# Reading an antibody interface on a DUF3572 protein

The target is a DUF3572 domain-containing protein from Kiloniellaceae: MISEKEQAEQLAASALSWIAQDPDRLGRFLAICGVGPAEIRERVGDPAFMGGILDFLLAHEPDLIEFAEWAGVEPSFPMQIRPALPGGEDYHYS

The starting binder is an antibody Fv: VH: EVQLVESGGGLVQPGGSLRLSCAASEFDFSDYAMSWVRQAPGKGLEWVSVIYTDGSTDYADSVKGRFTISRDNSKNTLYLQMNSLRAEDTGVYYCARDLYLIFFYWGQGTLVTVSS VL: DIQMTQSPSSLSASVGDRVTITCQASQDIRYEVNWYQQKPGKAPKLLIFDTLFSLTGVPSRFSASGSGTDFTFTISSLQPEDIATYYCHQNHSLPVTFGQGTRLEIK

The predicted pose of the binder on its target:
Amino acid sequence: MISEKEQAEQLAASALSWIAQDPDRLGRFLAICGVGPAEIRERVGDPAFMGGILDFLLAHEPDLIEFAEWAGVEPSFPMQIRPALPGGEDYHYS
Amino acid sequence: EVQLVESGGGLVQPGGSLRLSCAASEFDFSDYAMSWVRQAPGKGLEWVSVIYTDGSTDYADSVKGRFTISRDNSKNTLYLQMNSLRAEDTGVYYCARDLYLIFFYWGQGTLVTVSS
Amino acid sequence: DIQMTQSPSSLSASVGDRVTITCQASQDIRYEVNWYQQKPGKAPKLLIFDTLFSLTGVPSRFSASGSGTDFTFTISSLQPEDIATYYCHQNHSLPVTFGQGTRLEIK
Repeated sequence: MISEKEQAEQLAASALSWIAQDPDRLGRFLAICGVGPAEIRERVGDPAFMGGILDFLLAHEPDLIEFAEWAGVEPSFPMQIRPALPGGEDYHYS
Repeated sequence: EVQLVESGGGLVQPGGSLRLSCAASEFDFSDYAMSWVRQAPGKGLEWVSVIYTDGSTDYADSVKGRFTISRDNSKNTLYLQMNSLRAEDTGVYYCARDLYLIFFYWGQGTLVTVSS
Repeated sequence: DIQMTQSPSSLSASVGDRVTITCQASQDIRYEVNWYQQKPGKAPKLLIFDTLFSLTGVPSRFSASGSGTDFTFTISSLQPEDIATYYCHQNHSLPVTFGQGTRLEIK
């Protein structure tokens, strides 16, 4: 059994791959994070950065729904698992 | 769906001038940096110039002082003014939508031939 | 300026073969290598950027690896539609530069 943190990290890695496939999504993501493409690779080991990837999805419902369909998960799952990564406390109260 | 269509290429004598245009559609043009990349016949690719969203620019050394990149966001159009053309400027000129100097979308190119 | 030395310059292989193209940077560029495919008479097409990320529609037989100065691009099982010239490209620093290309043909 993998932990909720490991599940959240796997989901965030999957989301990153999905974001990178579309240059328009990638551009928006990089602008929000204030990083270039090379920094993504260096940051993927940082749980706070991985939480930020999920936040990108959660901030825009059409992207969230499309990602969920692509990844084969329930659209509610990214919100449910977000608290397992740093900075996710706000989603518990929403 | 992103479309980039270059125009303005042609035959010109050494020392002459040409102005290339790239018409952009199906995306928010003002949100993206844009680059020109060229390819001499039968040769590899060479980056020429970039214009960023804030209007700042960079140039390859081989074209500095001779080429000027510009954009008109109200017309969704990228330009390359080429002056003092030389034979080595001959090639196909591509415009490209640029993200951190990675060229995700390309036009089909316009041919510039500089010959006497 | 960063030079990208690509090899081989040309390559013939049979359908189903594994194909490897290498690219060497003249200095450390971390993972900042991008791979383009150009079919005759067409514009280049980005396949893989930052060594790792594939764009939508790029077949899984295409992959890349490496870091620092030594990079590889691999086609695991060559298909007839893969006939093209392949370019590596660095965006680590200006001026951004390309390798000279590898022309791939089917035997």

The site is mostly helical. It includes nonpolar residues such as L16, A20, P23, L26, L30 and P37, a loop from G34 to G36, and charged residues such as D22, D24, E39 and R41.

Binder residues are marked HC (heavy chain) or LC (light chain); unmarked residues belong to the target. Numbering runs sequentially along each chain, without an antibody scheme. All structures and binding effects here are computed, and none has been measured.

## The LC framework and CDR-L2

Round 1 tests LC F49->Q in the framework. The starting design cannot be placed reliably on the target, so the old contacts are unknown. All told, the variant is predicted to bind more weakly. Its placement is also uncertain, leaving no contacts to explain the loss.

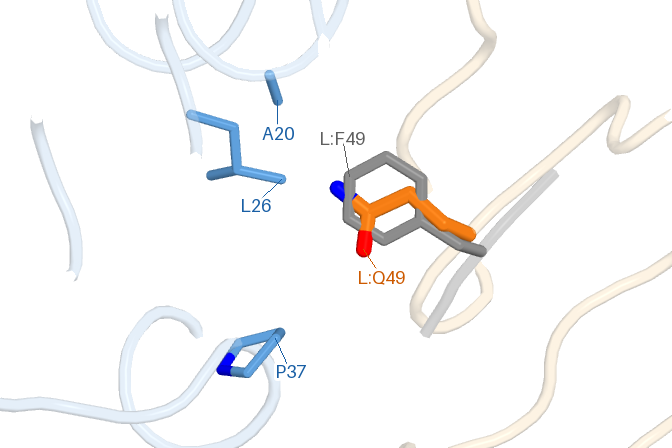
LC F49->Q near A20, L26 and P37, with the old side chain gray, the new one orange and target residues blue. Only one of the repeated predictions is pictured each time, with dashes for its possible hydrogen bonds; the text follows the consensus of the predictions, so the two can differ.

In round 2, the starting binder is altered by HC L99->I / LC F49->L, again with no known contacts. Its predicted grip loosens. Neither mutation can be singled out, and the starting design stays.

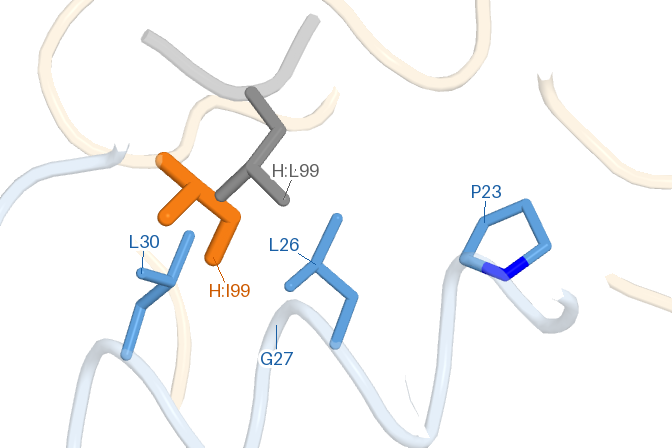
HC L99->I near P23, L26, G27 and L30.

Round 3 enlarges a CDR-L2 ring with LC F53->W. Here is the call: predicted binding is up. The complex now has a defined arrangement, with LC W53 against L16, S17 and A20. The broader indole probably covers this helical surface better. This becomes the best design so far.

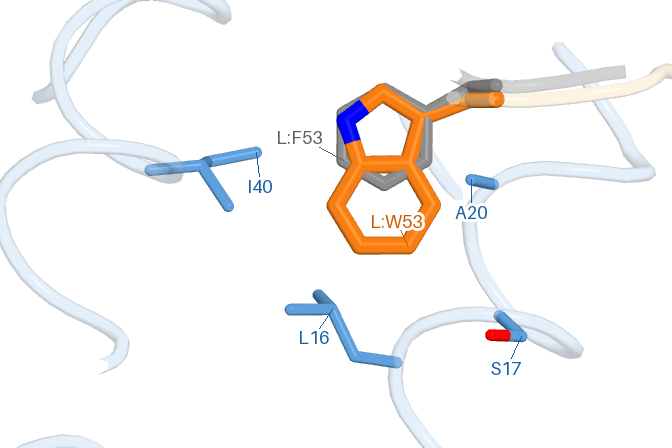
LC F53->W near L16, S17, A20 and I40.

## CDR-H3 and the neighboring LC loops

Round 4 combines HC S30->D / HC L99->I / HC Y100->H. HC S30 has no stable contact, while HC L99 rests on L26, G27 and L30. HC Y100 lies against L30, G36 and P37 and hydrogen-bonds to the V35 backbone. Our model estimates that binding is greatly diminished, and the placement becomes uncertain. Disturbing two adjacent contact residues is the likely cause.

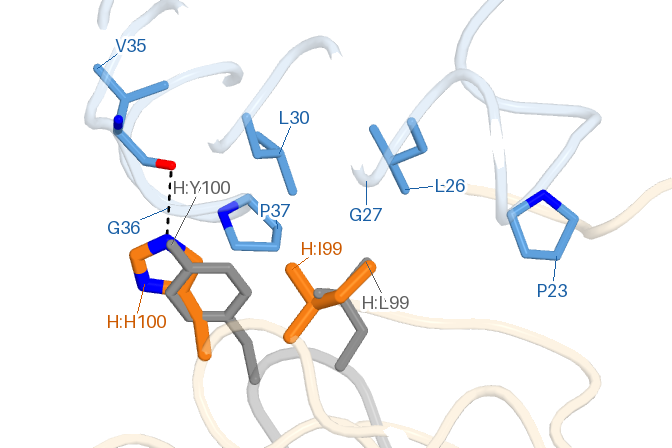
HC L99->I / HC Y100->H near L26, G27, L30, V35 and P37.

Round 5 tries LC L52->Y / LC S54->F, where the leucine touches R41 and the serine grazes Q21. All told, the variant is expected to bind about as before, and is not kept. LC Y52 adds a hydrogen bond to R41, and LC Y31 and LC D50 bond to the A38 backbone, but LC F54 only skims the surface and LC L55 leaves Q21. Gains and losses may cancel.

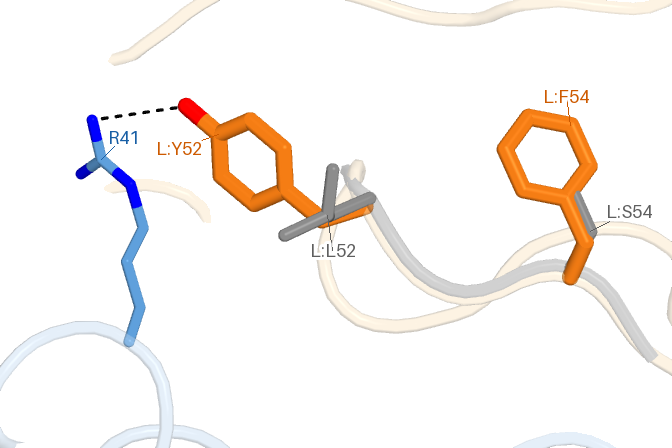
LC L52->Y / LC S54->F with R41.

Round 6 alters the binder by LC Y31->F / LC L52->F / LC L55->I. The first two old residues lean on R41, the third on Q21. The modelled grip loosens sharply, and no reliable arrangement remains. A lost hydroxyl, added bulk or altered branching could each contribute.

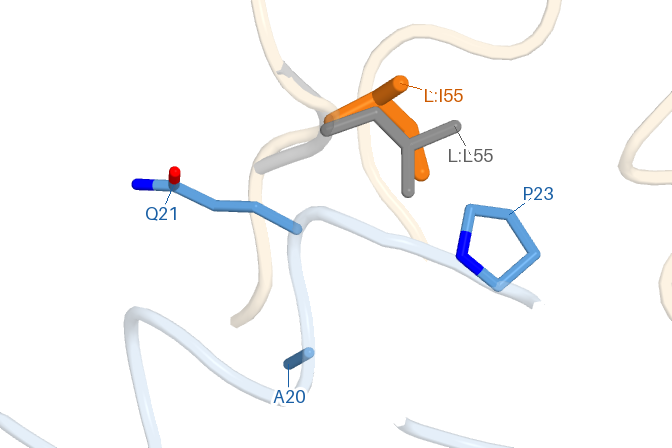
LC L55->I near A20, Q21 and P23.

Round 7 makes HC Y100->W / LC D50->S. The tyrosine bonds to the V35 backbone, and the aspartate brushes P37, A38 and R41. The call: predicted binding is far down, with no dependable placement. Tryptophan may not reproduce the tyrosine's fit, and serine removes a negative charge near R41.

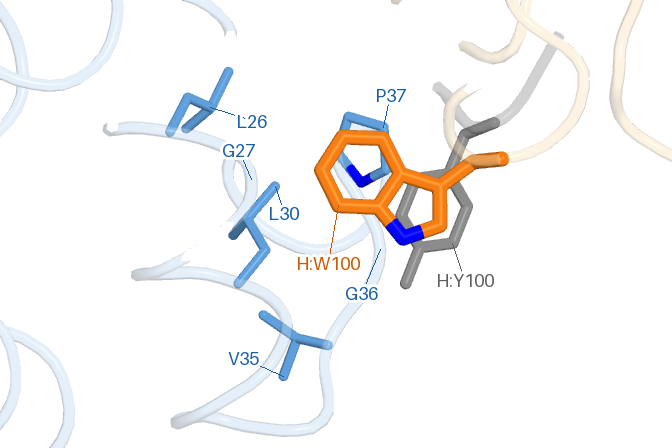
HC Y100->W near L30, V35, G36 and P37.

Round 8 adds a hydroxyl, HC F104->Y, to a ring seated on P23 and L26. Our model estimates a large loss of binding and can no longer place the binder with confidence. Burying a hydroxyl without a partner is costly, which may be the trouble on this nonpolar patch.

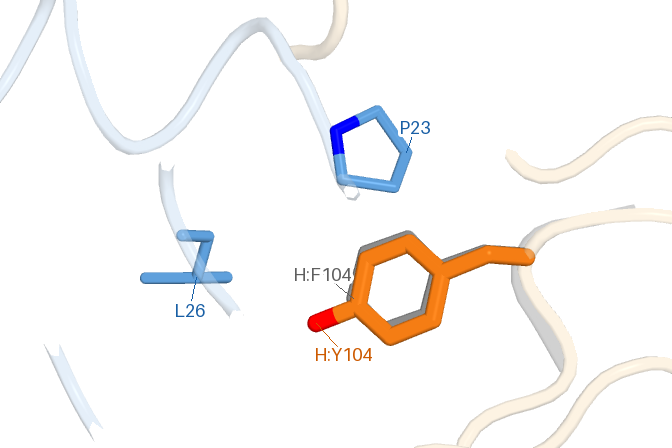
HC F104->Y near P23 and L26.

## CDR-H1 and the surface from Q21 to R25

Round 9 brings HC Y32->H / LC T56->R to the round 3 design. The tyrosine hydrogen-bonds to D24, and the threonine to the Q21 backbone. All told, the variant is predicted to bind much more strongly, and both mutations are carried forward.

HC H32 scarcely reaches D24. LC R56 keeps the backbone-to-backbone bond with Q21 and lies against that residue, though close to the like-charged R25. These contacts do not readily explain the gain. Attraction to nearby D22 is one possibility.

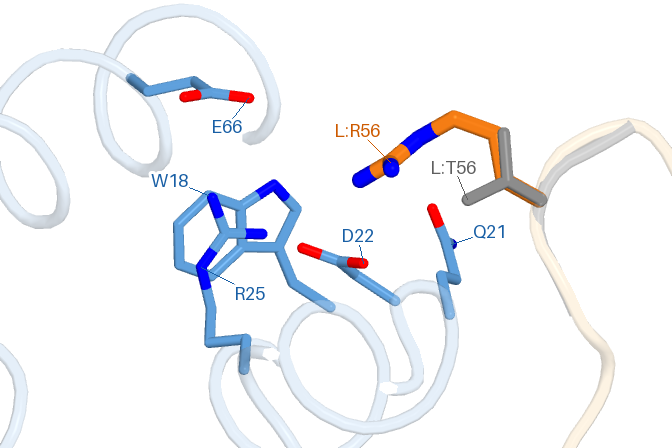
LC T56->R near Q21, D22, R25 and E66.

Round 10 alters the binder by HC D28->I, at a position with no lasting target contact. The predicted grip stays about as it was. Isoleucine finds no partner either, which probably explains the indifference, and it is not kept.

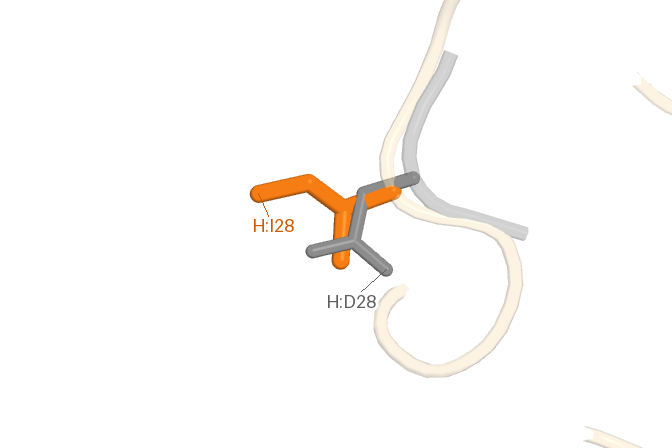
HC D28->I, with no target residue close enough to draw.

Round 11 tests HC Y105->E / LC L52->V, replacing residues that rest on P23 and R41, respectively. The call: computed binding is down. HC E105 hardly meets P23, although HC R97 now does. LC V52 still touches R41, but LC D50 loses its backbone hydrogen bond there. Aromatic rings stack well on proline, so losing the tyrosine may contribute.

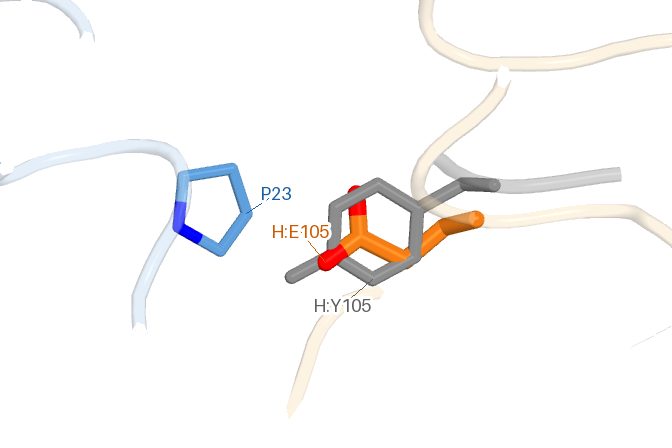
HC Y105->E beside P23.

## Around R41

Round 12 introduces HC A33->D / LC Y31->S / LC L52->D. The alanine has no stable contact, and both old LC residues lie against R41. Our model estimates that the combination boosts binding, making it the best design so far.

LC D52 forms a salt bridge with R41, LC S31 only grazes A38 and R41, and HC D33 stays unengaged. Elsewhere, LC R30 pairs with E39 and HC Y100 settles against V35, while LC W53 leaves S17. Better charge pairing is a plausible reason, though no mutation is tested alone.

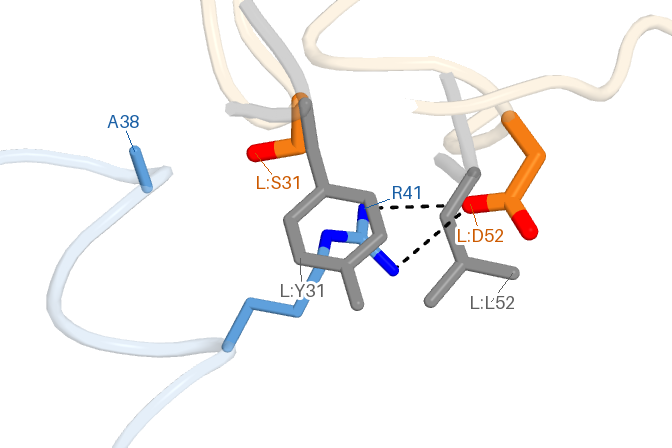
LC Y31->S / LC L52->D near A38 and R41.

## Around L26 and P37

Round 13 makes HC Y100->H / LC S31->Y. The tyrosine spans L30 and V35 to P37, while the serine lightly touches A38 and R41. All told, the variant is predicted to bind more weakly. HC H100 keeps G36 and P37 but loses L30 and V35, including the hydrogen bond. LC Y31 regains R41 as LC F49, LC D50 and LC W53 shed contacts. Histidine may be too short, and the restored tyrosine may displace its neighbors.

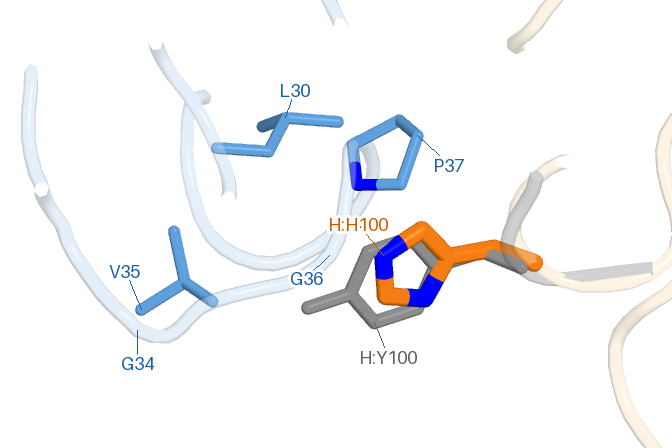
HC Y100->H near L30 and G34 to P37.

Round 14 alters the binder by HC L99->V / HC Y100->I / HC F104->R. Together the old residues cover P23, L26, G27, L30 and V35 to P37. The expected grip loosens greatly, and the binder has no clear position. Smaller branched residues and a charge probably suit this nonpolar surface poorly.

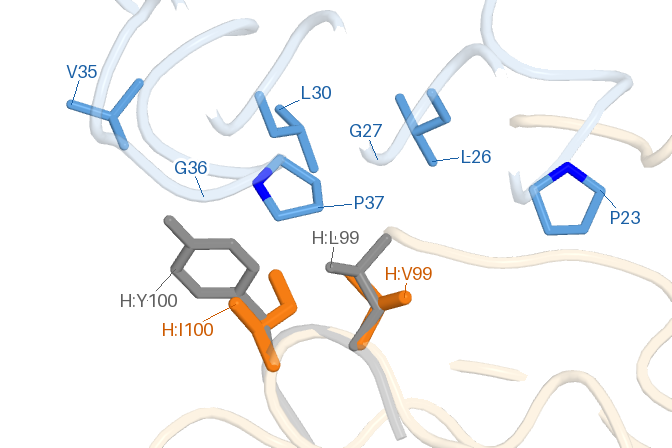
HC L99->V / HC Y100->I, laid onto the earlier design's pose, near L26, L30, V35 and P37.

Round 15 tries LC F49->I / LC D50->G / LC W53->Y. The phenylalanine covers A20, L26 and P37; the aspartate now meets P37 and A38 and salt-bridges R41; the tryptophan spans L16, A20, P37, I40 and R41. The call: predicted binding is far down. LC I49 merely brushes A20 and L26, LC G50 keeps only its backbone bond to R41, and LC Y53 reaches just S17 and A20. CDR-H3 loses contacts too, suggesting that this cluster helps seat both chains.

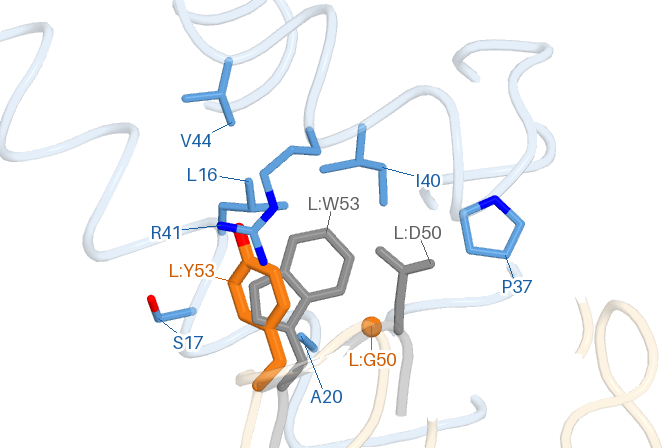
LC D50->G / LC W53->Y near L16, A20, P37, I40 and R41.

## CDR-L2 beside Q21

Round 16 combines HC L99->I / LC S31->Y / LC R56->T. The leucine sits on L26, G27 and L30, and the serine grazes A38 and R41. The arginine holds Q21 and by now salt-bridges D22. Our model estimates sharply diminished binding. HC I99 shifts to P23, LC Y31 meets R41, and LC T56 bonds to Q21 without engaging D22. LC R30 also loses E39. Lost packing and lost charge pairs probably add up.

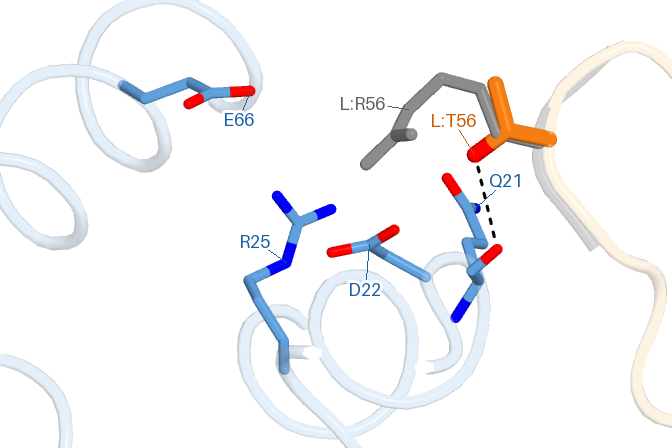
LC R56->T near Q21, D22, R25 and E66.

Round 17 tests LC W53->F / LC L55->Q / LC R56->T. The tryptophan reaches from L16 across to R41, the leucine touches P23, and the arginine engages Q21 and D22. All told, the variant is predicted to bind more weakly. LC F53 retains only A20 and R41, while LC Q55 and LC T56 bond to the backbones of A20 and Q21. Those bonds apparently fail to replace the lost packing and salt bridge.

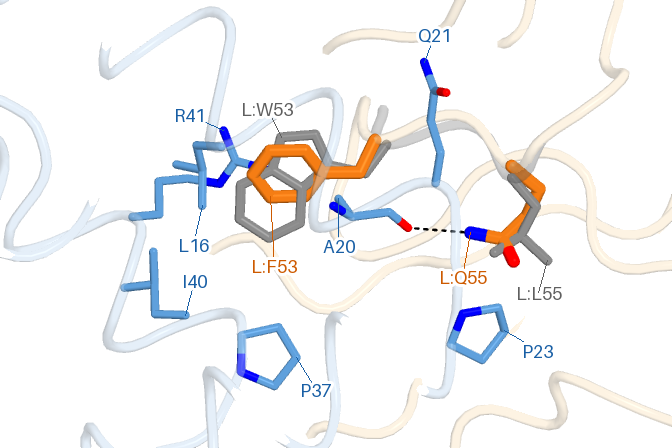
LC W53->F / LC L55->Q near L16, A20, P23, P37 and R41.

## The whole interface

The best design overall comes from round 12 and carries HC Y32->H / HC A33->D / LC Y31->S / LC L52->D / LC F53->W / LC T56->R. It is predicted to bind far better than the start, with a confidently modelled interface.

Its sequence: VH: EVQLVESGGGLVQPGGSLRLSCAASEFDFSDHDMSWVRQAPGKGLEWVSVIYTDGSTDYADSVKGRFTISRDNSKNTLYLQMNSLRAEDTGVYYCARDLYLIFFYWGQGTLVTVSS VL: DIQMTQSPSSLSASVGDRVTITCQASQDIRSEVNWYQQKPGKAPKLLIFDTDWSLRGVPSRFSASGSGTDFTFTISSLQPEDIATYYCHQNHSLPVTFGQGTRLEIK

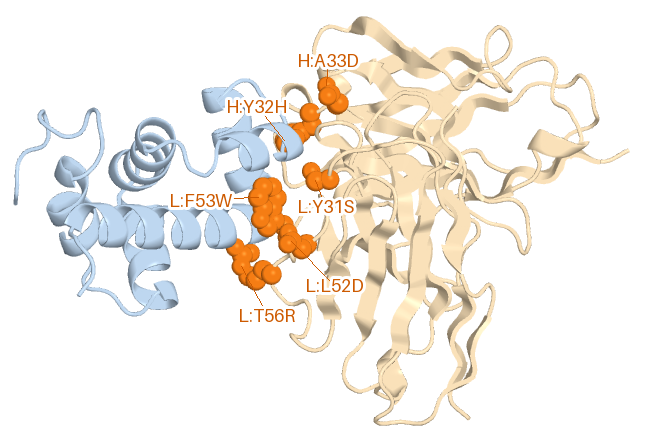
The final complex, with the target pale blue, the binder pale orange and side chains that differ from the start as orange spheres.

The predictions favor a broad nonpolar center. Tryptophan at LC 53 and phenylalanine at LC 49 cover the surface around A20 and P37. HC L99, HC F104, HC Y105 and LC L55 cover the stretch from P23 to L30, and HC Y100 combines ring packing with a hydrogen bond to the V35 backbone.

Around that center, they favor complementary charges: LC D50 and LC D52 for R41, LC R56 for D22, LC R30 for E39 and E42, and HC R97 for D24. Single mutations support the choices at LC 49, LC 53 and HC 104; the rest is inferred from grouped mutations and modelled contacts.

They argue against shrinking the central rings, adding polarity at HC 104, putting beta-branched residues at HC 99, replacing HC Y100, or trading packing and salt bridges for extra hydrogen bonds.